We started from a nanobody that lay against a largely helical face of a DUF416 family protein from Chitinophagaceae, touching it with all three CDR loops. Every structure and outcome here was computed, and none was measured at the bench.

The target was: MPLLYATYKEEIKPLVEKLPEEKLLFAAVWTADYLDRQYGIYFNHIGHKEERDVLQNAIAFLWNVVDDAAAINLTEQRRHLKLVRNIDIDNLDFAIPDQCGILKIMEATESALVFVKNKNVNNVVDIGWHPIEVLNSVKDSVIPWYETPPNYEIDDPFFKEELTAQMRLYSFLNSNEPVSSAEKKIFRL

The starting nanobody was: QVQLVESGGGLVQAGDSLRVSCAGSGFEYGPDIWGWFRQAPGKEREFVASIKTFGRKNYADSVRGRFTISRDNAESMMYLQMNSLKPEDTAVYYCAASEEYSDASDDPEYYAYWGQGTQVTVSS

Structure prediction before any mutation:
């Protein structure tokens, strides 16, 4: 059984909602970039490299905003968001883990672009859920739900590596240390 | 300005199928979410279906399995395929959209833009 979003949100939102905007944006882009590193190759496998290029260009723009918030270009933010929202890939089965990964790259990147303008902390909480949703899809594909009891706890060993990485990030972000794209792989490979 | 225009409504018999369409124009970024709502005489407007940018769909329980929402990004269109229609599906069907990020919503307050509606009438 999957980890429940409500359980995740109850544990994570208090850690995220206290962060200043620049650290919230870091967390959002850190996750979108990670999803692309983990799952982005599957765009190529299904013949959609051009769509991946759109997402990678948007992520690069987002890292530039992390590195220099004073140089925010809302015209470029709108351009990237429009291009990302125009991605239309037919025949994806989001129950398949690799294709769920593709969806979550797109959703995380879109939501991070929107955050540049709207500054809504819930965007960051929702982006953090996306890697968990891919892991839920993986768990369902290799551990049939009818063979194992449901596990709704945030301490579930199946999700431990990802949840540990997020908790370490939020602890680091709550420090006085500045952040930049130089730390984009912190706590994740 | 964003404009949404519905089409394809009409009079059909129970058990028939009908497809309604929504044409959008004037979006700054493109919609994050499209939705269909409906309003029968004397009733409140109710959620029918929604579709997020990358194809994630949500349906009201009363239509799940009979209706299919879809979109065409290139043409800025949204569609609702309505199969196995029942007299209780009779309503004005409204297209709605928003450019603001949302966690997929069945609440009309999350939708910034609305069409004028198209009548669907299902006779016994």
């Amino acid at each position: 059984m999957p980890l429940l979003y409500a359980t995740y949100k109850e544990e994570i939102k208090p850690l995220v909602e206290k962060l200043p905007e620049e650290k919230l944006l870091f967390a959002a882009v850190w996750t979108a970039d990670y999803l692309d590193r983990q799952y982005g190759i599957y765009f190529n496998h299904i013949g959609h490299k051009e769509e991946r290029d759109v997402l990678q260009n948007a992520i690069a723009f987002l890292w530039n905003v992390v590195d220099d918030a004073a140089a925010i270009n809302l015209t470029e933010q709108r351009r990237h968001l429009k291009l990302v929202r125009n991605i239309d890939i037919d025949n994806l089965d989001f129950a398949i883990p690799d294709q769920c990964g593709i969806l979550k790259i797109m959703e995380a990147t879109e939501s991070a672009l929107v955050f540049v303008k709207n500054k809504n902390v819930n965007n960051v909480v929702d982006i953090g859920w996306h890697p968990i949703e891919v892991l839920n899809s993986v768990k369902d594909s290799v551990i049939p739900w009818y063979e194992t009891p449901p596990n709704y706890e945030i301490d579930d060993p199946f999700f431990k590596e990802e949840l540990t990485a997020q908790m370490r990030l939020y602890s680091f972000l709550n420090s006085n240390e500045p952040v930049s794209s130089a730390e984009k792989k912190i706590f994740r490979l | 300005q964003v404009q949404l225009v519905e089409s394809g409504g009409g009079l059909v018999q129970a058990g028939d199928s009908l497809r309604v369409s929504c044409a959008g124009s004037g979006f700054e970024y493109g919609p994050d979410i499209w939705g269909w709502f409906r309003q029968a005489p004397g009733k409140e407007r109710e959620f029918v279906a929604s579709i997020k940018t990358f194809g994630r769909k949500n349906y009201a329980d009363s239509v799940r399995g009979r209706f299919t929402i879809s979109r065409d990004n290139a043409e800025s269109m949204m569609y609702l395929q309505m199969n196995s229609l029942k007299p209780e599906d009779t309503a004005v069907y409204y297209c709605a959209a928003s450019e603001e990020y949302s966690d997929a919503s069945d609440d009309p307050e999350y939708y910034a833009y609305w069409g004028q509606g198209t009548q669907v009438t299902v006779s016994s």

Numbering runs sequentially along each chain, without an antibody scheme. The binder's CDR1 sat by the target's Arg78, Leu81 and Arg85. CDR2 covered a partly hydrophobic patch around the target's Leu103, and CDR3 reached toward its Ser111. Each trial made swaps in the binder, starting from the best design so far.

Trial 1 was p.Phe54Arg/p.Glu99Thr/p.Asp103Arg. The binder's Phe54 had nestled among the target's Val84, Leu103, Met106, Glu107 and Glu110. In CDR3, Glu99's backbone had hydrogen-bonded to target Arg85, and Asp103 had sat near target Asp126. The model said the swaps greatly weakened the interface. No reliable pose emerged, perhaps because a charge had entered a hydrophobic site.

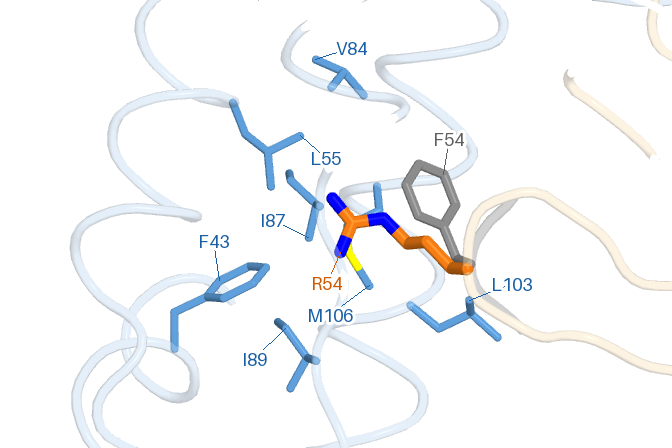
Here p.Phe54Arg is overlaid on the earlier pose near target Val84, Leu103 and Met106, with the old side chain gray, the new orange and the target blue. Here and below, any dashes link polar atoms that lie close in one sampled model; the discussion ignores those that don't recur across predictions.

Trial 2, p.Tyr29Leu/p.Phe54Leu/p.Glu99Asp, revisited two of those positions and replaced CDR1's Tyr29, which had leaned on target Arg78 and Leu81. Predicted binding showed a large loss relative to the start. The model could not place this variant, so lost aromatic packing was only a guess.

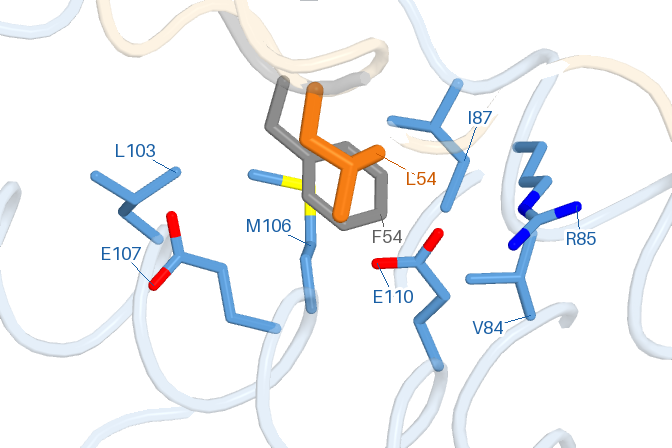
Swap p.Phe54Leu is shown among target Val84, Leu103 and Met106.

Trial 3 was p.Thr53Asp/p.Arg56Glu/p.Tyr101Asn. In CDR2, Thr53 had hydrogen-bonded to target Glu110, while Arg56 had touched target Phe94 and Leu103 and paired with Glu133. CDR3's Tyr101 had rested on target Ser111. The prediction read: probably a far worse binder. Its placement was uncertain, plausibly because the new carboxylates faced target glutamates.

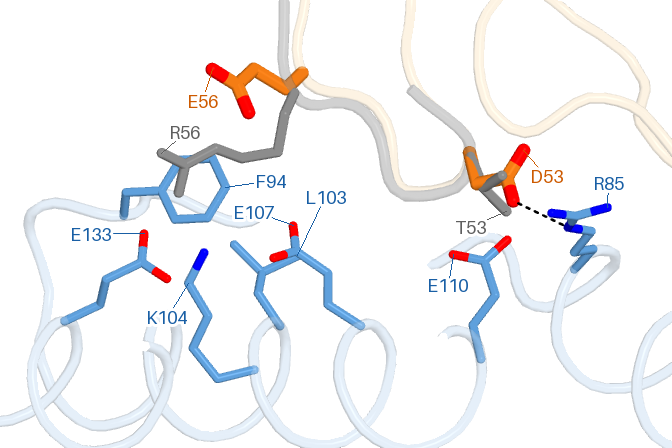
Swaps p.Thr53Asp/p.Arg56Glu appear with target Phe94, Glu110 and Glu133.

Trial 4, p.Tyr29Phe/p.Phe54Met/p.Arg56Thr, changed the side chains lying against target Leu81, Met106 and Phe94, respectively. The variant was expected to lose much of its affinity. With no trustworthy pose to inspect, the loss could not be assigned to any one swap.

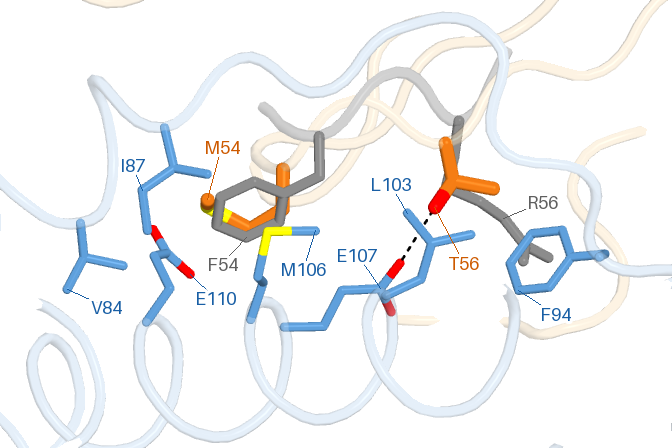
Swaps p.Phe54Met/p.Arg56Thr appear with target Phe94, Leu103 and Met106.

Trial 5, p.Asp32Glu/p.Phe54Tyr/p.Arg56His, altered the same CDR2 pair along with CDR1's Asp32, which had formed a salt bridge with target Arg85. The model said this weakened the interface severely, and it settled on no clear pose. The patch may have had little tolerance for even an added hydroxyl, though the other swaps were also suspects.

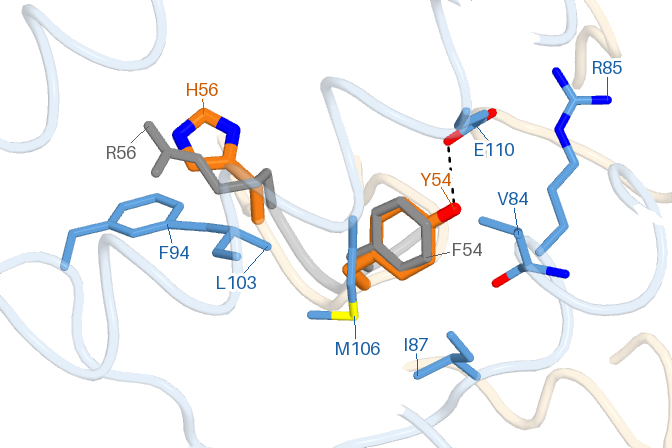
Swaps p.Phe54Tyr/p.Arg56His are drawn beside target Val84, Phe94 and Leu103.

Trial 6, p.Asp32Ser/p.Phe54Asp/p.Asp103Val, replaced the acids near target Arg85 and Asp126 and the ring against target Met106. The computed result for binding was a large loss, without a dependable pose. Burying an aspartate near target Glu107 and Glu110 would likely have been costly.

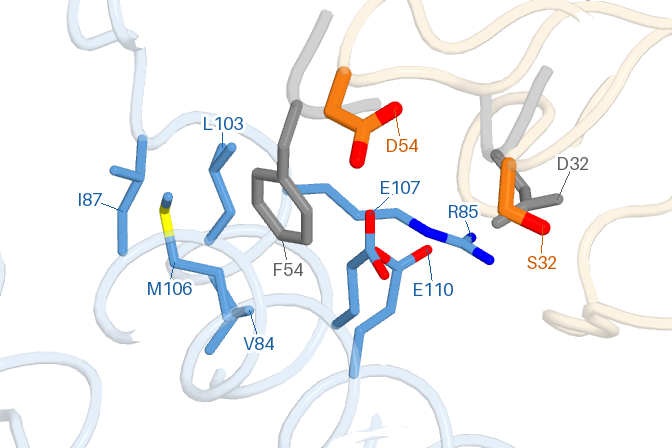
Swaps p.Asp32Ser/p.Phe54Asp are shown with target Arg85, Glu107 and Glu110.

Trial 7 was p.Thr53Met/p.Arg56Leu/p.Glu100Asp. The old CDR2 residues had engaged target Glu110 and Glu133, while CDR3's Glu100 had just grazed target Asn118. The prediction marked it as probably a worse binder. Met53 lay against target Arg85 and Glu110 without a hydrogen bond, Leu56 only brushed target Phe94, and Asp100 made no lasting contact. Binder Asp32 also lost its salt bridge, so missing polar contacts may have added up.

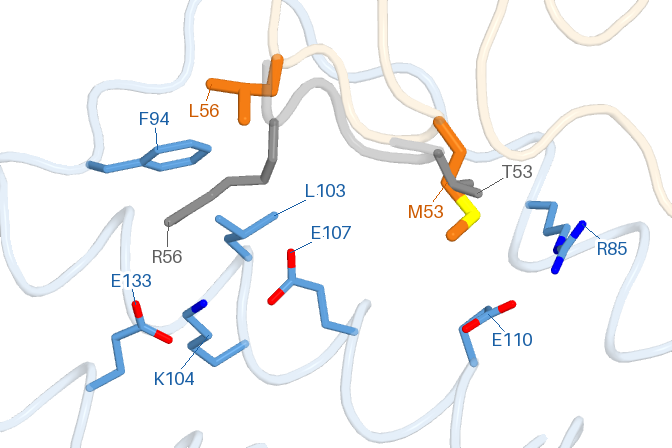
Swaps p.Thr53Met/p.Arg56Leu appear beside target Arg85, Phe94 and Glu110.

Trial 8, p.Asp32Ser/p.Thr53Ser/p.Asp107Gly, changed the partners of target Arg85 and Glu110, plus a CDR3 residue with no regular contact. The variant was predicted to keep about the starting affinity. Ser32 gave up the salt bridge, Ser53 kept the hydrogen bond to target Glu110, and binder Phe54 picked up target Ile87. The salt bridge therefore seemed dispensable.

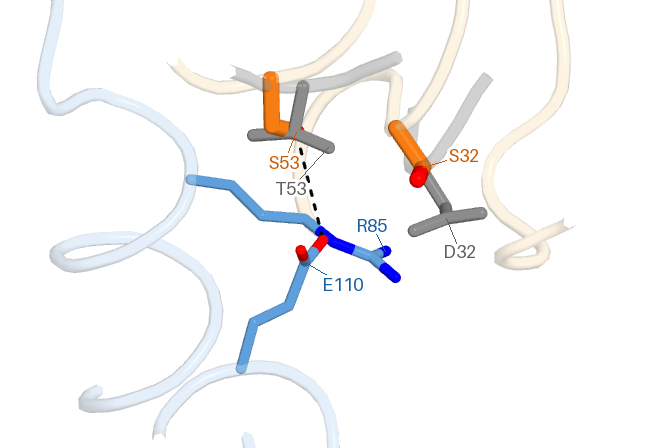
Swaps p.Asp32Ser/p.Thr53Ser are drawn with target Arg85 and Glu110.

Trial 9, p.Gly30Asn/p.Pro31Trp/p.Thr53Lys, surrounded target Arg85. The binder's Gly30 had bonded to it through the backbone, Pro31 had skimmed it, and Thr53 had pressed against it. The model said the interface became far weaker, and offered no credible pose. Extra bulk and a positive charge beside that arginine were plausible causes.

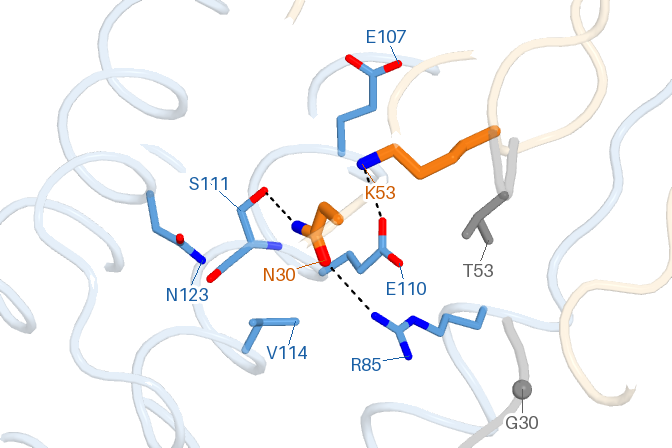
Swaps p.Gly30Asn/p.Thr53Lys appear near target Arg85, Glu107 and Glu110.

Trial 10, p.Gly30Leu/p.Asp32Thr/p.Tyr101Ser, replaced two partners of target Arg85 and the ring on target Ser111. Modelled binding fell far below that of the start, still the best design so far. The pose was too uncertain for contacts to explain why.

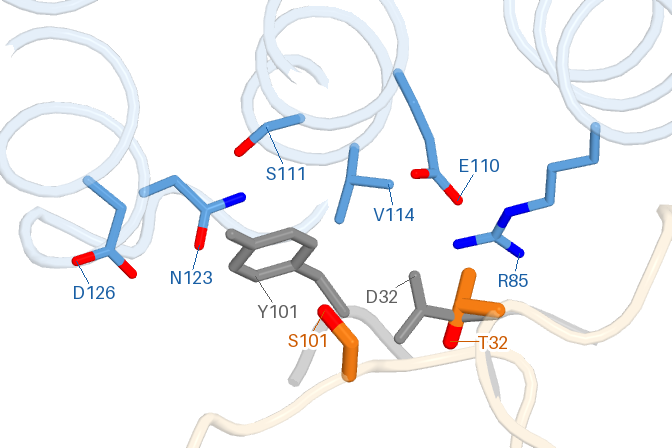
Swaps p.Asp32Thr/p.Tyr101Ser are overlaid on the earlier pose near target Arg85, Glu110 and Ser111.

Trial 11, p.Tyr29Thr/p.Tyr101Val/p.Asp103Tyr, exchanged the tyrosines on target Leu81 and Ser111 and the acid near target Asp126. The prediction read: probably a far better binder, and all three swaps were carried forward. Thr29 still touched target Arg78 and Leu81 and added a hydrogen bond to Arg85. Val101 met target Val114, while Tyr103 hydrogen-bonded to target Ser111 and the Asn123 backbone. Smaller side chains at 29 and 101 may have let the loops seat better, and a likely repulsion was gone, but no swap was tested alone.

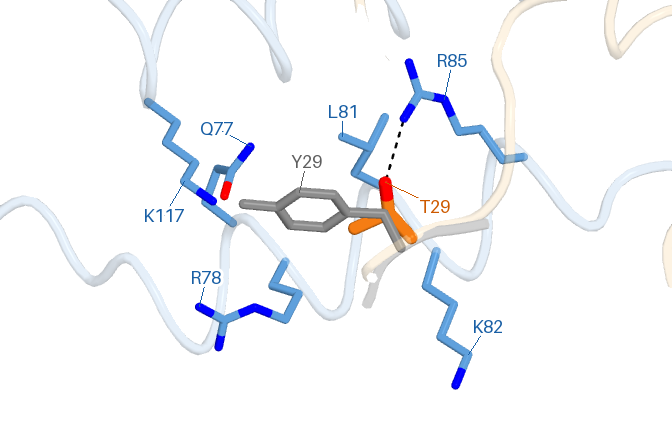
Swap p.Tyr29Thr is shown with target Arg78, Leu81 and Arg85.

Trial 12, p.Thr29Tyr/p.Val101Tyr/p.Ser105Thr, changed the new partners of target Arg85 and Val114, plus a CDR3 serine off the interface. The variant was expected to lose a great deal of affinity against the best design so far. Tyr29 touched target Arg85 without the hydrogen bond, and Tyr101 lay on target Asp126 instead of Val114. Binder Tyr103 remained, suggesting that it could not sustain the gain by itself.

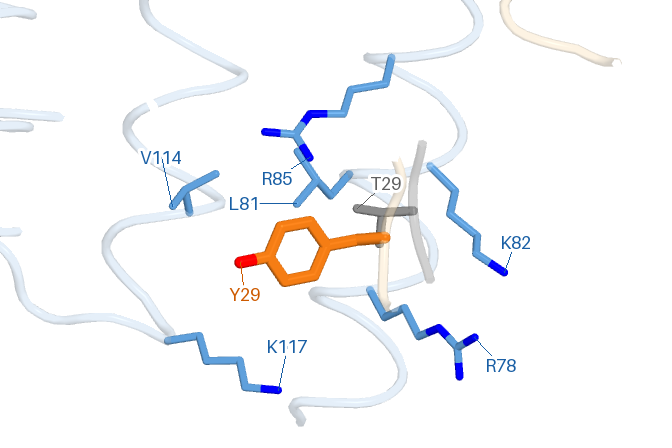
Swap p.Thr29Tyr appears among target Arg78, Leu81 and Arg85.

Trial 13 was p.Thr29Glu/p.Arg56Lys/p.Glu99Leu. The binder's Thr29 and Glu99 had bonded to target Arg85, and Arg56 had sat by target Phe94 and Lys104. The model said the swaps weakened the interface sharply. Lys56 and Leu99 preserved their predecessors' contacts, but Glu29 lost the hydrogen bond, and neighbouring Glu28 lost its salt bridge to target Lys117. That pointed tentatively to CDR1.

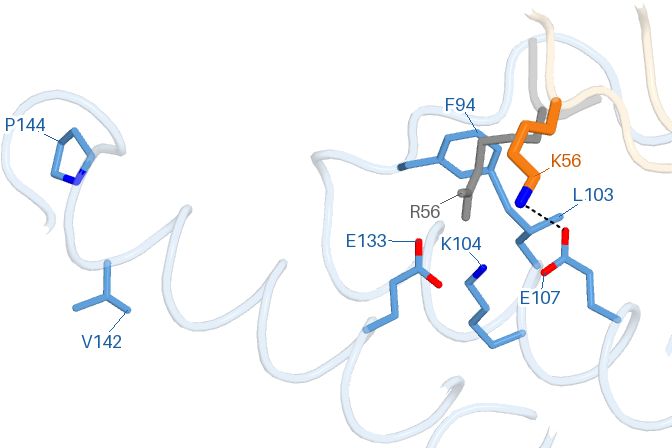
Swap p.Arg56Lys is drawn near target Phe94, Leu103 and Lys104.

Trial 14, p.Thr29Tyr/p.Gly30Leu/p.Asp32Ser, stayed within CDR1, where Thr29 and Gly30 had bonded to target Arg85 and Asp32 now lay against target Glu110. For binding, the computed result was a loss relative to the best design so far. Leu30 kept the backbone bond, Ser32 made only glancing contact, and Tyr29 bonded to target Gln77 instead of Arg85, possibly a poor trade.

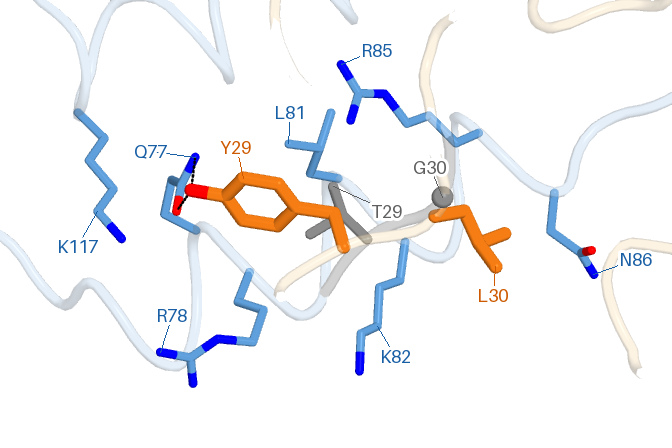
Swaps p.Thr29Tyr/p.Gly30Leu appear with target Gln77, Arg85 and Asn86.

Trial 15, p.Thr29Tyr/p.Val101Tyr/p.Tyr103Ser, replaced the residues holding target Arg85, Val114 and Ser111. The prediction marked it as probably a much worse binder. Tyr29 retained packing but no hydrogen bond, Tyr101 again moved onto target Asp126, and Ser103 had no steady partner. The swaps appeared to undo much of what trial 11 had built.

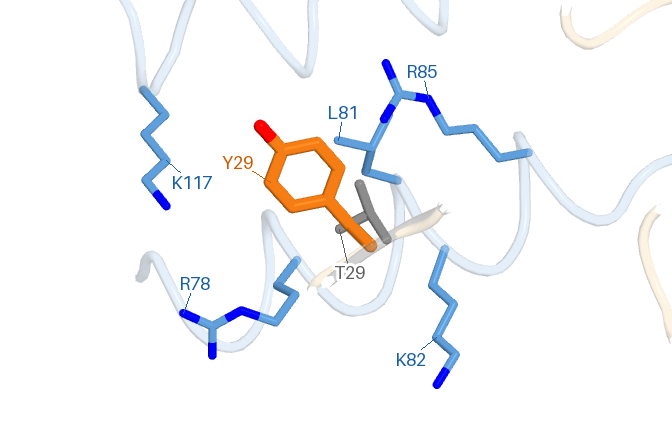
Swap p.Thr29Tyr is shown beside target Arg78, Leu81 and Lys82.

Trial 16 was p.Arg56Leu/p.Tyr110Lys. The binder's Arg56 had touched target Phe94 close to the positive Lys104, while its Tyr110, in CDR3, had made no consistent contact. The variant was predicted to gain affinity, and both swaps were kept. Leu56 settled against target Phe94 and Leu103, and Lys110 stayed off the interface. Trading repulsion for hydrophobic contact was the likely benefit. The same leucine had been part of a loss in trial 7, but with different companions, and when Arg56 still paired with target Glu133.

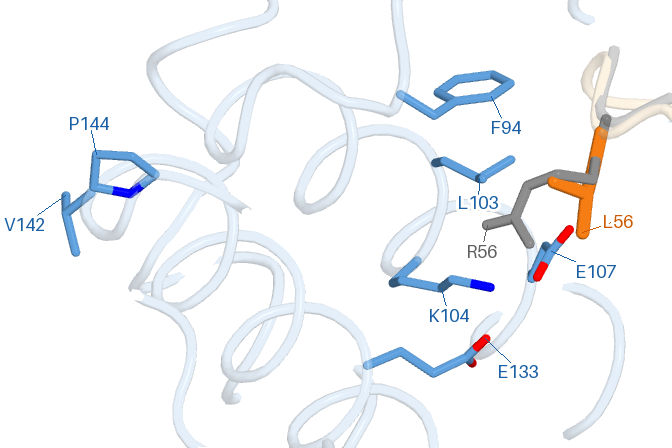
Swap p.Arg56Leu appears with target Phe94, Leu103 and Lys104.

Trial 17 was p.Asp32Ser/p.Ser98Thr/p.Ala104Glu. The binder's Asp32 had pressed against target Glu110, acid against acid, and neither CDR3 residue had held a contact. The model said the swaps strengthened the interface, so all three went forward. Glu104 formed a salt bridge with target Lys9, Ser32 only brushed the target, and Thr98 stayed clear. Binder Thr53 regained its hydrogen bond to target Glu110. Both the new charge pair and the relieved repulsion could have contributed.

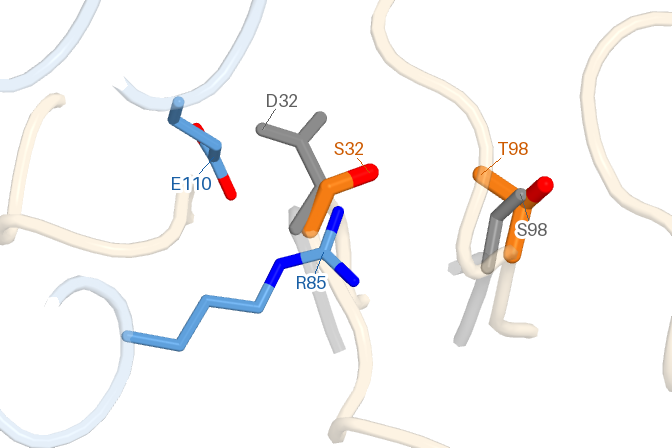
Swaps p.Asp32Ser/p.Ser98Thr are drawn with target Arg85 and Glu110.

Trial 18 was p.Thr29Ser/p.Thr53Trp/p.Val101Thr. The old threonines had hydrogen-bonded to target Arg85 and Glu110, and Val101 had fitted among target Glu110, Ser111, Val114 and Asn123. Predicted binding showed a loss relative to the best design so far. Trp53 spread across more target surface and kept a hydrogen bond, but Ser29 touched only target Leu81, and Thr101 only target Glu110. The binder's Phe54 and Leu56 each lost contacts, so the tryptophan may have crowded its neighbours.

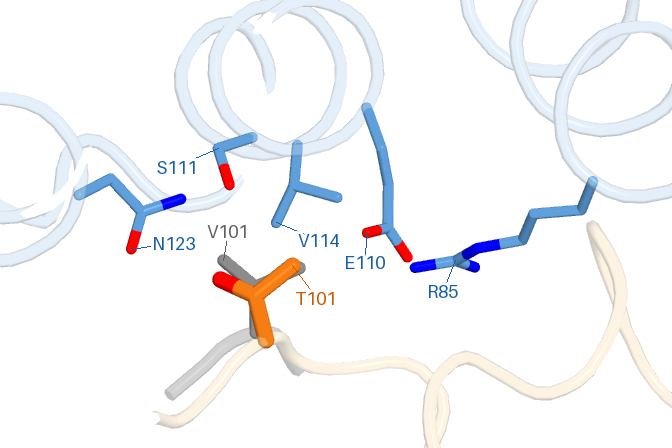
Swap p.Val101Thr is shown among target Glu110, Ser111, Val114 and Asn123.

The overall best was the design from trial 17, carrying the swaps of trials 11, 16 and 17. It had a confidently modelled interface and was predicted to bind far better than the start.

Its sequence was: QVQLVESGGGLVQAGDSLRVSCAGSGFETGPSIWGWFRQAPGKEREFVASIKTFGLKNYADSVRGRFTISRDNAESMMYLQMNSLKPEDTAVYYCAATEEVSYESDDPEKYAYWGQGTQVTVSS

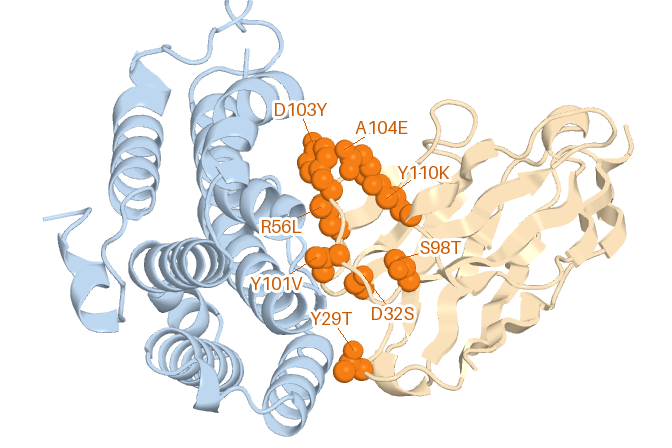
The whole final complex shows the target in pale blue and the binder in pale orange, with side chains changed from the start as orange spheres.

So what did this target want from a binder? The predictions favored hydrogen bonds around its Arg85, supplied by the binder's compact Thr29 and the backbones of Gly30 and Glu99. In CDR2 they favored a small hydroxyl residue at 53 for target Glu110, phenylalanine at 54 against target Val84 and Met106, and leucine at 56 on target Phe94 and Leu103. In CDR3 they favored valine at 101 by target Val114, an acid at 104 for target Lys9, and tyrosine at 103, which ended up against target Tyr5 and Trp129.

They argued against replacing binder Phe54, restoring tyrosines at 29 and 101, putting bulky or charged residues at 53, and setting like charges beside target Lys104, Glu110 or Asp126. Since the swaps always came in groups, each of these preferences remained an inference from predicted combinations.